# Design review: a nanobody against cytidine deaminase

The nanobody covers a patch of cytidine deaminase where the N-terminal helix lies beside several strands and a short loop. This surface mixes hydrophobic side chains, charged groups and exposed backbone.

Target sequence: MVKLIDLAFNVMKNAHAPYSGFKVGAVLICNDGRVFTGCNVENASYGLSICAERVAVFKAISEGYKDFEFLVLVSDSNEPCFPCGACRQVLWEFNPDLKIILSNKRRETEEFGLRGLLPRAFFSQKKDSAFFGS

Starting nanobody: EVQLVESGGGVVQPGGSLRLSCAASGFTLDDRFVYWYRQAAGIERELIASIYGETNFKYVKSVKGRFTISRDNSENTMYLQMNSLRAEDTGLYYCATSEIDVVTGETTHHWGQGTLVTVSS

The two are predicted to dock like this:
């Protein structure tokens, strides 16, 4: 895991984020251990911005790899960077049970399943995590 | 030097069990993805199981429910418990690990020598 997080931070340095200043690195791991990287590429038109995880997915698909096991996301922030709704939909197409490891800039990590991020994360953010509300 | 050494192969009847071992040296198993592959005669190697960390186990459909991957970090050794063996499980079993270049992302595999499993029908 440390090497994968290091790789994600290395690719994050190449991010094009002049509008937000928020850089994200992604490492996508296939079932055979092959790895594809990505970083976010912003555009002045927000709809044209591409998330780090989508860059990694598109590279993998264009090389014929579609069996994804893990995604590592790192950010240059104290807060973890969760995949946005569009990116979750893109990842869902290939593995609804994809495991996602999030790291902040202090290398504090959290692990989630993609399937659990959609309904539980939205309800937990709105009603605080201590209550039933799924 | 990174080395992987498999053991525990042998001849077994259909429905029987075997436990394979993969002893690692030159690296620590808990920091890496570690894999079991098998190769039947005339067929390419196929990935059958993987482990990362304490809770991340994967199996292909053909072995799920019959094979169990585990490890002993104190011995730096990984295991494959194979139950309900079938003739089609006959083959050479390899353990492997991947090494990732943290600058380029290039991935290479390190392989053991293999251990033979024969399920006689």
């Amino acid at each position: 895991m440390v090497k994968l997080i290091d790789l994600a931070f290395n690719v994050m340095k190449n991010a094009h984020a002049p509008y937000s200043g928020f850089k994200v690195g992604a490492v996508l791991i296939c079932n055979d251990g092959r790895v594809f990287t990505g970083c976010n590429v912003e555009n002045a038109s927000y709809g044209l911005s591409i998330c780090a995880e989508r860059v990694a997915v598109f590279k993998a698909i264009s090389e014929g790899y579609k069996d994804f096991e893990f995604l590592v996301l790192v950010s240059d922030s104290n807060e973890p960077c969760f995949p946005c709704g569009a990116c979750r939909q893109v990842l869902w197409e290939f593995n609804p049970d994809l495991k996602i490891i999030l790291s902040n800039k202090r290398r504090e990590t959290e692990e989630f399943g993609l399937r659990g991020l959609l309904p539980r994360a939205f309800f937990s953010q709105k009603k605080d995590s201590a209550f039933f509300g799924s | 030097e990174v080395q992987l050494v498999e053991s525990g192969g042998g001849v077994v009847q259909p429905g029987g069990s075997l436990r394979l071992s993969c002893a690692a040296s030159g690296f620590t198993l808990d920091d890496r993805f570690v894999y079991w592959y098998r190769q039947a005669a005339g067929i390419e190697r196929e990935l059958i199981a993987s482990i990362y960390g304490e809770t991340n186990f994967k199996y292909v459909k053909s072995v799920k429910g019959r094979f169990t991957i585990s490890r002993d970090n104190s011995e730096n050794t990984m295991y494959l418990q194979m139950n309900s063996l079938r003739a089609e499980d006959t083959g050479l079993y390899y353990c492997a690990t991947s090494e990732i270049d943290v600058v380029t992302g290039e991935t290479t595999h390190h392989w053991g020598q293999g251990t033979l499993v024969t399920v006689s029908s």

All structures and outcomes here are computed, and none is measured in a laboratory. Numbering is sequential along each chain and follows no antibody scheme.

Initially, binder Phe33 rests against target Leu4, Ile29 and Phe70, while binder Ile100 meets target Leu4 and Val35. Below, target residues are labelled as such, and all others belong to the binder. Each variant is built on, and compared with, the best design so far, called the parent sequence.

## Variant 1

The replacements are p.Gly53Leu/p.Asp101Ser/p.Val102Ser/p.Val103Thr. Gly53 in CDR2 has no steady partner. In CDR3, Asp101 and Val103 graze target Leu7, while Val102 lies against target Lys3 and Asp6, with a backbone hydrogen bond to target Asn10.

Under these replacements, the interface is predicted to become stronger, and this becomes the parent sequence. Leu53 reaches target Met1 and Phe70, Ser102 keeps the backbone bond, and Tyr52 moves its hydrogen bond from the backbone of target Met1 to that of target Asn31. Leucine's added hydrophobic contact is a plausible cause, though it is not tested alone.

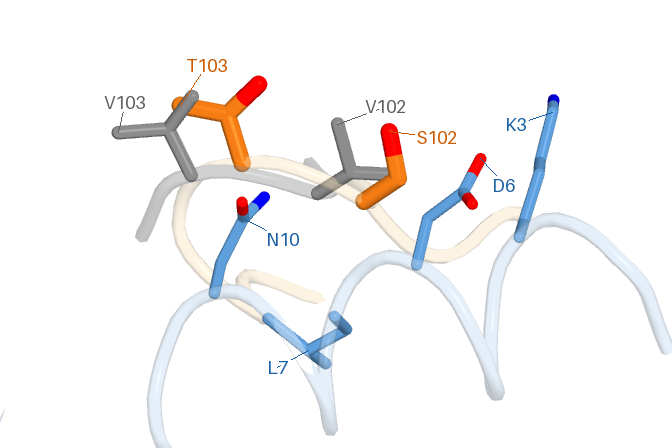
Replacements p.Val102Ser/p.Val103Thr, with old side chains gray and new ones orange, beside target Lys3, Asp6, Leu7 and Asn10 in blue. Dashes in these pictures mark polar contacts in a single prediction; the text counts only contacts that most of the models share.

## Variant 2

In p.Leu29Ile/p.Thr55Asp/p.Ser102Thr/p.Thr103Val, the outgoing Leu29 has no steady contact, Thr55 brushes target Lys99, and Ser102 and Thr103 lie along the target helix.

The predicted interaction is essentially unaffected, so the parent sequence stays. Thr102 adds contact with target Asp6, while Phe33 leaves target Leu4 and Glu99 loses its salt bridge to target Lys3. These changes may cancel, or each may matter little.

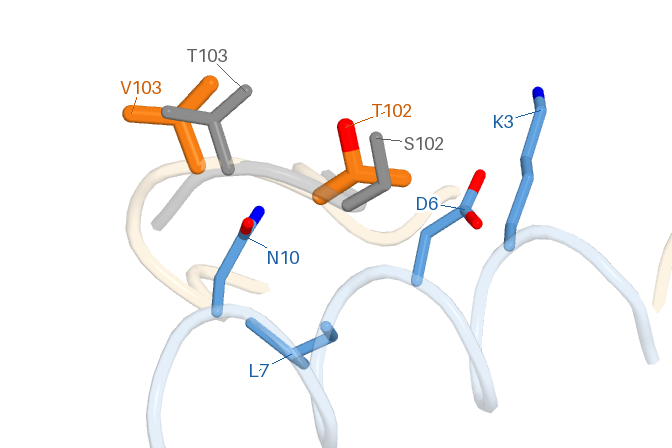
Replacements p.Ser102Thr/p.Thr103Val beside target Lys3, Asp6, Leu7 and Asn10.

## Variant 3

This variant carries p.Phe33Tyr/p.Tyr52Phe/p.Glu99Leu/p.Ile100Leu. Phe33 and Tyr52 share target Phe70, Glu99 pairs with target Lys3, and Ile100 covers target Leu4 and Val35.

Modelled with the target, the variant is seemingly a far weaker binder. It has no reliable placement, so new contacts are unknown. A hydroxyl at position 33 or altered branching at 100 could disturb the hydrophobic fit around target Leu4.

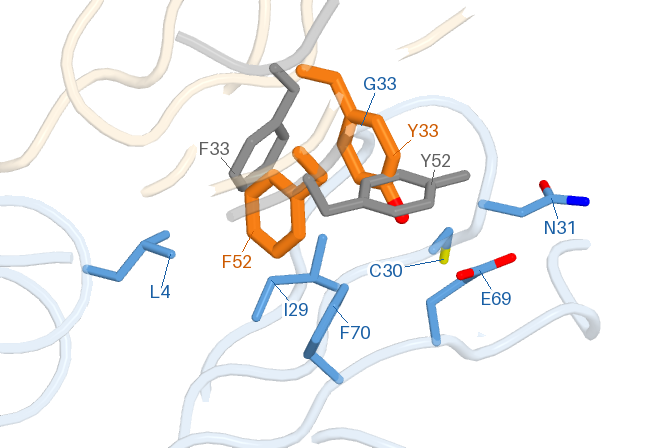
Replacements p.Phe33Tyr/p.Tyr52Phe with target Leu4, Ile29, Asn31 and Phe70.

## Variant 4

The set p.Glu99Ala/p.Ile100Leu/p.Ser102Pro/p.Thr104Lys falls within CDR3. Glu99 and Ser102 contact target Lys3, Ile100 meets target Leu4 and Val35, and Thr104 skims target Leu7.

Under this set, the interface is expected to become much weaker, and no dependable pose emerges. Proline lacks an amide hydrogen and restricts the backbone, which might disrupt the bond from position 102 to target Asn10. The changes at 99 and 100, echoing variant 3, are also suspects.

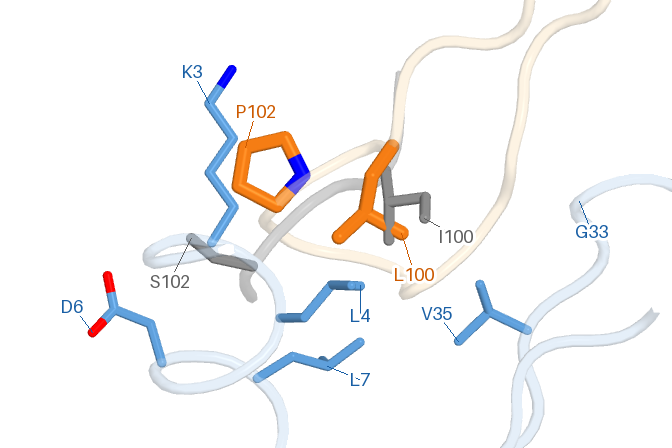
Replacements p.Ile100Leu/p.Ser102Pro with target Lys3, Leu4, Asp6 and Val35.

## Variant 5

Here the replacements are p.Leu53Asp/p.Ser98Ala/p.Gly105Pro/p.Thr107Met. Leu53 leans on target Met1 and Phe70, Thr107 hydrogen-bonds to the backbone of target Gly33, and Ser98 and Gly105 make only glancing contact.

The computed interaction suffers badly, leaving the binding geometry unresolved. Aspartate would put a charge against hydrophobic side chains, and methionine lacks threonine's hydroxyl. Either could contribute, as could a loop stiffened by proline.

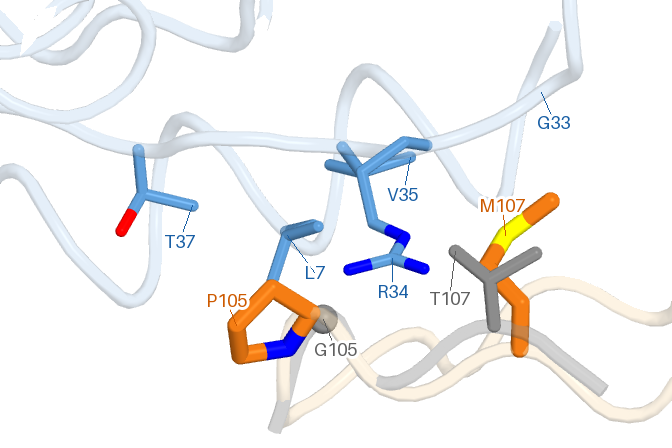
Replacements p.Gly105Pro/p.Thr107Met near target Leu7, Gly33, Arg34 and Val35.

## Variant 6

Before p.Tyr35Ala/p.Glu99Asp/p.Ser101Tyr, Tyr35 hydrogen-bonds to the backbone of target Asp32 and Gly33, Glu99 pairs with target Lys3, and Ser101 grazes target Leu7.

In the model, this variant appears to bind far more weakly and cannot be placed with confidence. Alanine has neither the reach nor the hydroxyl to engage the target loop as tyrosine does, and a ring at 101 may crowd the helix.

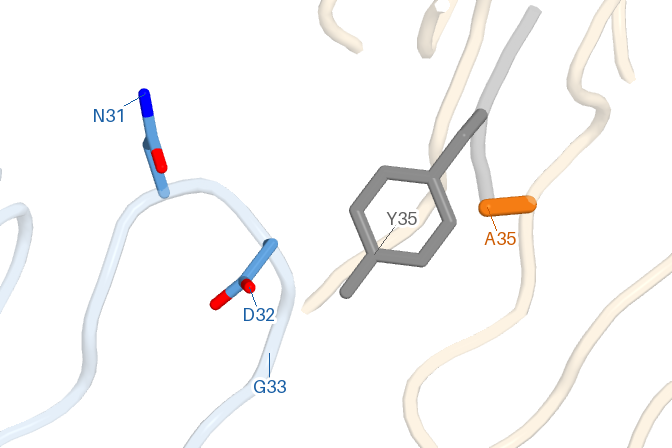
Replacement p.Tyr35Ala beside target Asn31, Asp32 and Gly33.

## Variant 7

This variant introduces p.Val34Leu/p.Asn56Tyr/p.Ser102Thr/p.His109Lys. Val34 has no steady partner, Asn56 just reaches target Lys99, Ser102 touches target Lys3, and His109 bonds to the backbone of target Asp32.

With these replacements, the interface is predicted to strengthen, and all are carried forward. Tyr56 lies against target Phe70, Lys99 and Glu111, hydrogen-bonding to the glutamate. Thr102 adds target Asp6, Lys109 keeps the backbone bond, and Asp31 now bonds to the backbone of target Met1 and Val2. The larger ring at 56 plausibly helps by covering more surface, although its share cannot be separated.

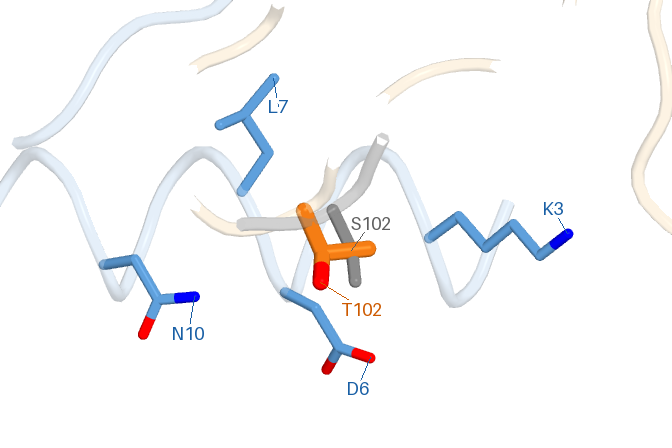
Replacement p.Ser102Thr beside target Lys3, Asp6, Leu7 and Asn10.

## Variant 8

The replacements are p.Tyr52Asn/p.Gly105Ser/p.Thr107Asn. In the current parent sequence, Tyr52 contacts target Met1, Leu4 and Phe70, Gly105 skims target Leu7 and Val35, and Thr107 rests on that same valine.

The modelled interaction suffers greatly, and the nanobody shifts. Asn52 retains only target Phe70, Ser105 has no steady contact, Asn107 moves to target Arg34, and Asp31 releases the target's N-terminus. A small amide probably cannot fill the space of the ring at 52.

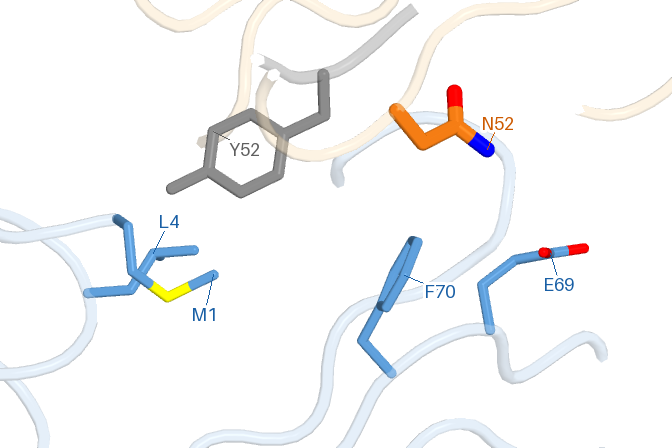
Replacement p.Tyr52Asn with target Met1, Leu4, Glu69 and Phe70.

## Variant 9

In p.Phe33Tyr/p.Tyr52Arg/p.Tyr56Gly/p.Ser98Asp, the outgoing aromatic residues all touch target Phe70, while Ser98 lightly meets target Asp32 and Gly33.

As modelled, the variant is seemingly a much weaker binder, with no trustworthy pose. Dismantling the aromatic cluster is a likely reason, and Asp98 may also be repelled by target Asp32.

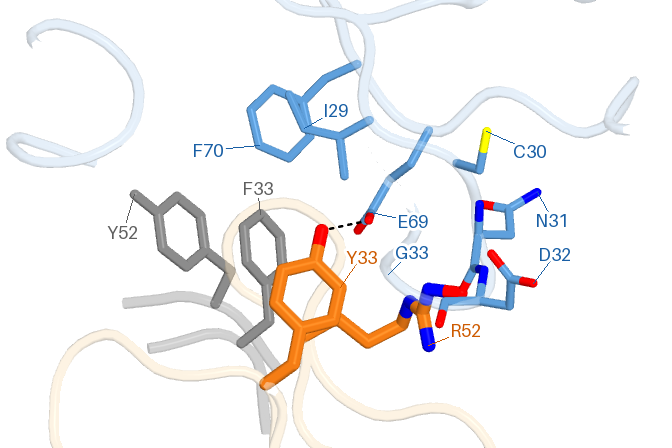
Replacements p.Phe33Tyr/p.Tyr52Arg with target Ile29, Asn31, Glu69 and Phe70.

## Variant 10

This variant combines p.Phe33Leu/p.Tyr35Arg/p.Tyr52Gly/p.Thr103Ser. Phe33 and Tyr52 cover target Leu4 and Phe70, Tyr35 holds target Asp32 and Gly33, and Thr103 brushes target Leu7 and Asn10.

Under this combination, the interface is computed to become far weaker, and the arrangement of the complex is uncertain. Removing these rings together probably sacrifices both hydrophobic contact and hydrogen bonds to the target backbone.

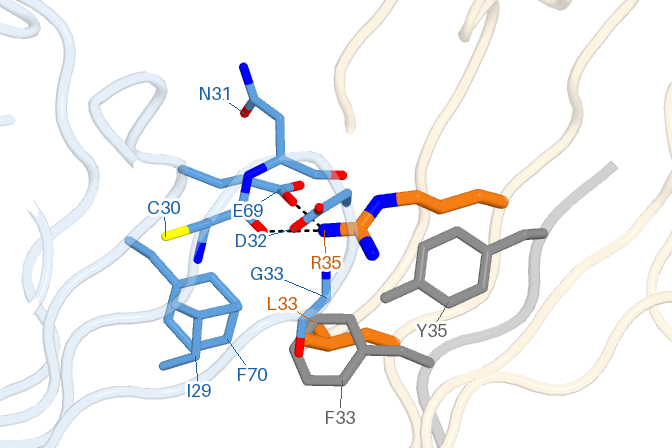
Replacements p.Phe33Leu/p.Tyr35Arg near target Ile29, Asp32, Gly33 and Phe70.

## Variant 11

Before p.Arg32His/p.Ser98Ala/p.Thr107Val, Arg32 sits near the similarly charged target Lys3, Ser98 grazes target Asp32 and Gly33, and Thr107 touches target Val35.

The predicted interaction suffers. His32 and Ala98 have no steady contacts, Val107 keeps target Val35, and Glu99 regains its salt bridge, but Asp31 lets go of target Met1 and Val2. That loss, or the missing hydroxyls at 98 and 107, may outweigh any relief from charge repulsion.

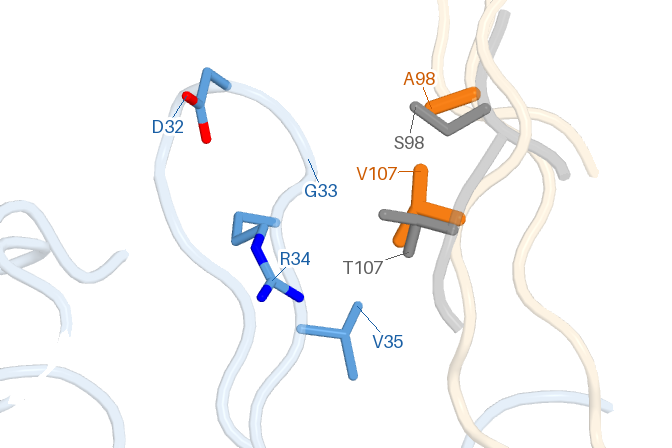
Replacements p.Ser98Ala/p.Thr107Val beside target Asp32, Gly33, Arg34 and Val35.

## Variant 12

Here the set is p.Ser50Phe/p.Tyr52Leu/p.Tyr56Arg/p.Ser98Glu. Both tyrosines contact target Phe70, while Ser50 just reaches target Glu69 and Ser98 skims target Asp32 and Gly33.

Modelled in complex, the variant looks like a far weaker binder. Phe50 meets target Asn31 and Leu52 meets target Glu69 and Phe70, but Asp31 loses its bonds. Arg56 lies against target Lys99 and Glu98 approaches target Asp32, so repulsion may compound the loss of the tyrosines.

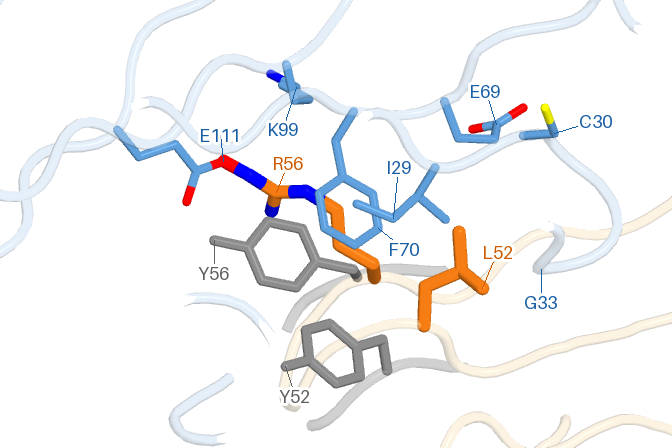
Replacements p.Tyr52Leu/p.Tyr56Arg with target Glu69, Phe70, Lys99 and Glu111.

## Variant 13

The replacements are p.Tyr35Arg/p.Leu53Asp/p.Ser101Arg/p.Thr103Ser. Tyr35 engages target Asp32 and Gly33, Leu53 now only grazes target Met1, and Ser101 and Thr103 brush target Leu7.

Under these changes, the interface is expected to weaken sharply, with no credible pose to inspect. Flexible arginine may be a poor substitute for tyrosine against the target loop, though new charges at 53 and 101 could also matter.

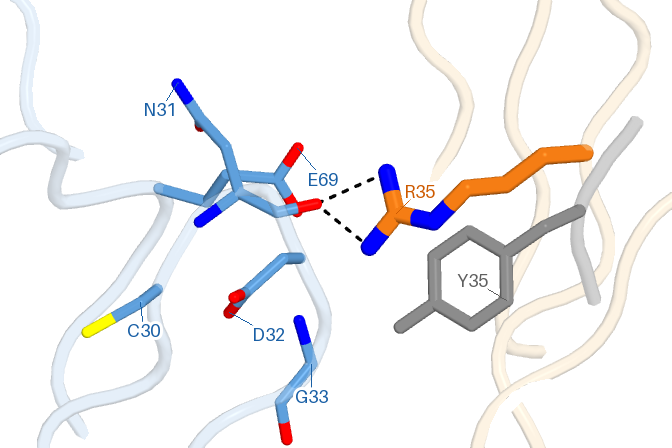
Replacement p.Tyr35Arg near target Asn31, Asp32, Gly33 and Glu69.

## Variant 14

In p.Thr55Asp/p.Thr102Ser/p.Lys109Tyr, the outgoing Thr55 lacks a steady partner, Thr102 lies against target Lys3 and Asp6, and Lys109 bonds to the backbone of target Asp32.

The computed interaction benefits, and the variant becomes the parent sequence. Asp55 has no steady contact, Ser102 gives up target Asp6, and Tyr109 keeps the backbone bond. Tyr35 and Tyr52 regain bonds to the backbone of target Asp32 and Asn31, respectively, while Asp31 leaves the target's N-terminus. Better seating on the loop is possible, but contacts at the replaced positions do not explain the gain.

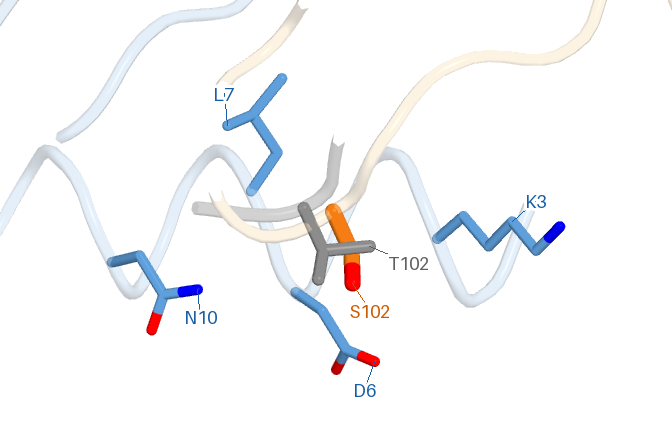
Replacement p.Thr102Ser beside target Lys3, Asp6, Leu7 and Asn10.

## Variant 15

This variant carries p.Leu53Thr/p.Tyr56Pro/p.Ser101Tyr. Leu53 again covers target Met1 and Phe70, Tyr56 hydrogen-bonds to target Glu69 while touching target Phe70 and Lys99, and Ser101 skims target Leu7.

The modelled variant is seemingly a much weaker binder and finds no convincing position. Threonine and proline would offer less surface to target Phe70, and proline may distort CDR2. Bulk at 101 is another possible cause.

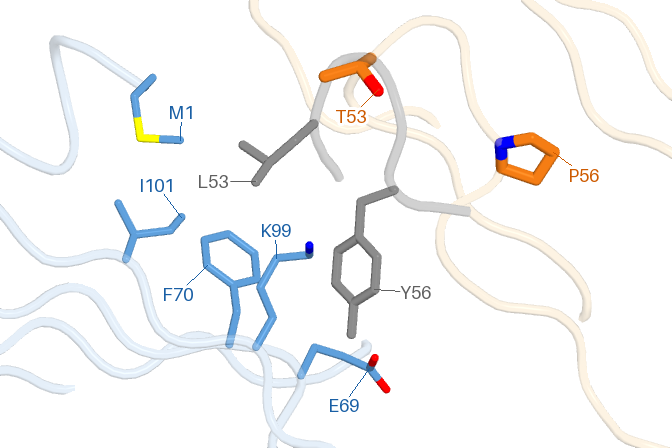
Replacements p.Leu53Thr/p.Tyr56Pro, overlaid on the parent sequence's pose, with target Met1, Glu69, Phe70 and Lys99.

## Variant 16

Before p.Phe33Thr/p.Tyr52Gln/p.Ser101Phe/p.Gly105Trp, Phe33 contacts target Ile29 and Phe70, and Tyr52 meets target Asn31, Glu69 and Phe70. Ser101 and Gly105 lightly touch target Leu7.

With this set, the interface is predicted to become far weaker, and new contacts cannot be assigned. Rings added to CDR3 apparently fail to make up for those removed around target Phe70, and may themselves clash.

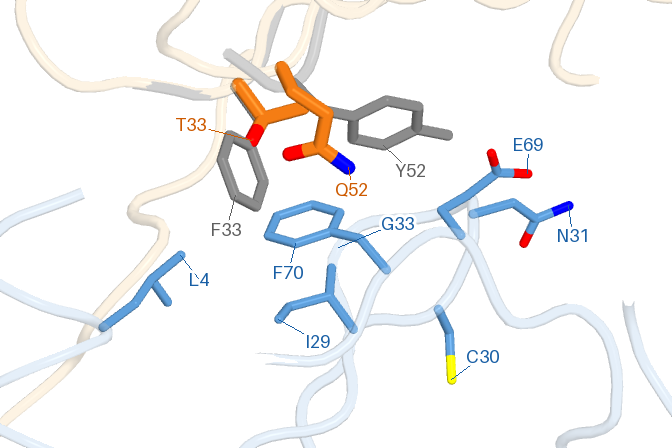
Replacements p.Phe33Thr/p.Tyr52Gln, overlaid on the parent sequence's pose, with target Ile29, Asn31, Glu69 and Phe70.

## Variant 17

The replacements are p.Tyr52Phe/p.Leu53Gly/p.Ser102Val/p.Thr107Val. Tyr52 and Thr107 bond to the backbone of target Asn31 and Gly33, respectively. Leu53 covers target Met1 and Phe70, and Ser102 touches target Lys3.

The predicted interaction suffers, so the parent sequence stands. Phe52 keeps the ring's contacts, Val102 adds target Asp6, and Val107 meets target Val35. However, the bonds from 52 and 107 disappear, Tyr35 loses its bond to target Gly33, and Gly53 has no steady contact. The missing hydroxyls and leucine are both plausible causes.

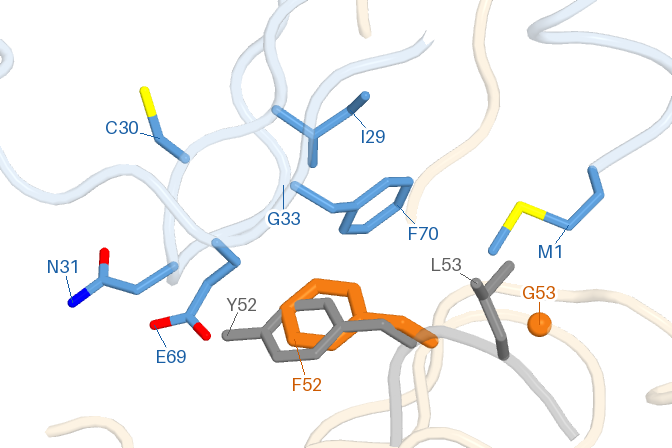
Replacements p.Tyr52Phe/p.Leu53Gly with target Met1, Asn31, Glu69 and Phe70.

## The resulting design

Variant 14 is the best overall. Its predicted interface is far better than the starting one, although confidence in it is only moderate. It differs from the start by p.Val34Leu/p.Gly53Leu/p.Thr55Asp/p.Asn56Tyr/p.Asp101Ser/p.Val102Ser/p.Val103Thr/p.His109Tyr.

Final sequence: EVQLVESGGGVVQPGGSLRLSCAASGFTLDDRFLYWYRQAAGIERELIASIYLEDYFKYVKSVKGRFTISRDNSENTMYLQMNSLRAEDTGLYYCATSEISSTTGETTYHWGQGTLVTVSS

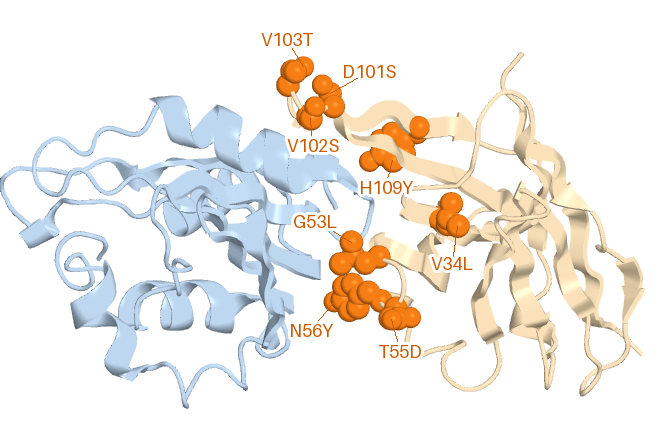
The whole final complex, with the target pale blue, the binder pale orange and side chains that differ from the start as orange spheres.

## What this target wants

The predictions favor a hydrophobic cluster around target Phe70, made of binder Phe33, Tyr52, Leu53 and Tyr56, with Ile100 covering target Leu4 and Val35. They also favor side chains that hydrogen-bond to the backbone of target Asn31, Asp32 and Gly33, here Tyr35, Tyr52, Thr107 and Tyr109. Tyrosine probably suits this mixed surface because it offers both a ring and a hydroxyl.

Along the target helix, serine, threonine and valine at binder position 102 all keep the backbone bond to target Asn10. The salt bridge from Glu99 to target Lys3 appears less decisive, since it comes and goes without tracking the outcome.

Because replacements always come in groups, advice on single positions is an inference. The predictions favor keeping Ser98 and Gly105, and avoiding loss of the interface rings, aspartate at 53, bulk at 101, proline in the contacting loops, and like charges beside target Asp32 or Lys99.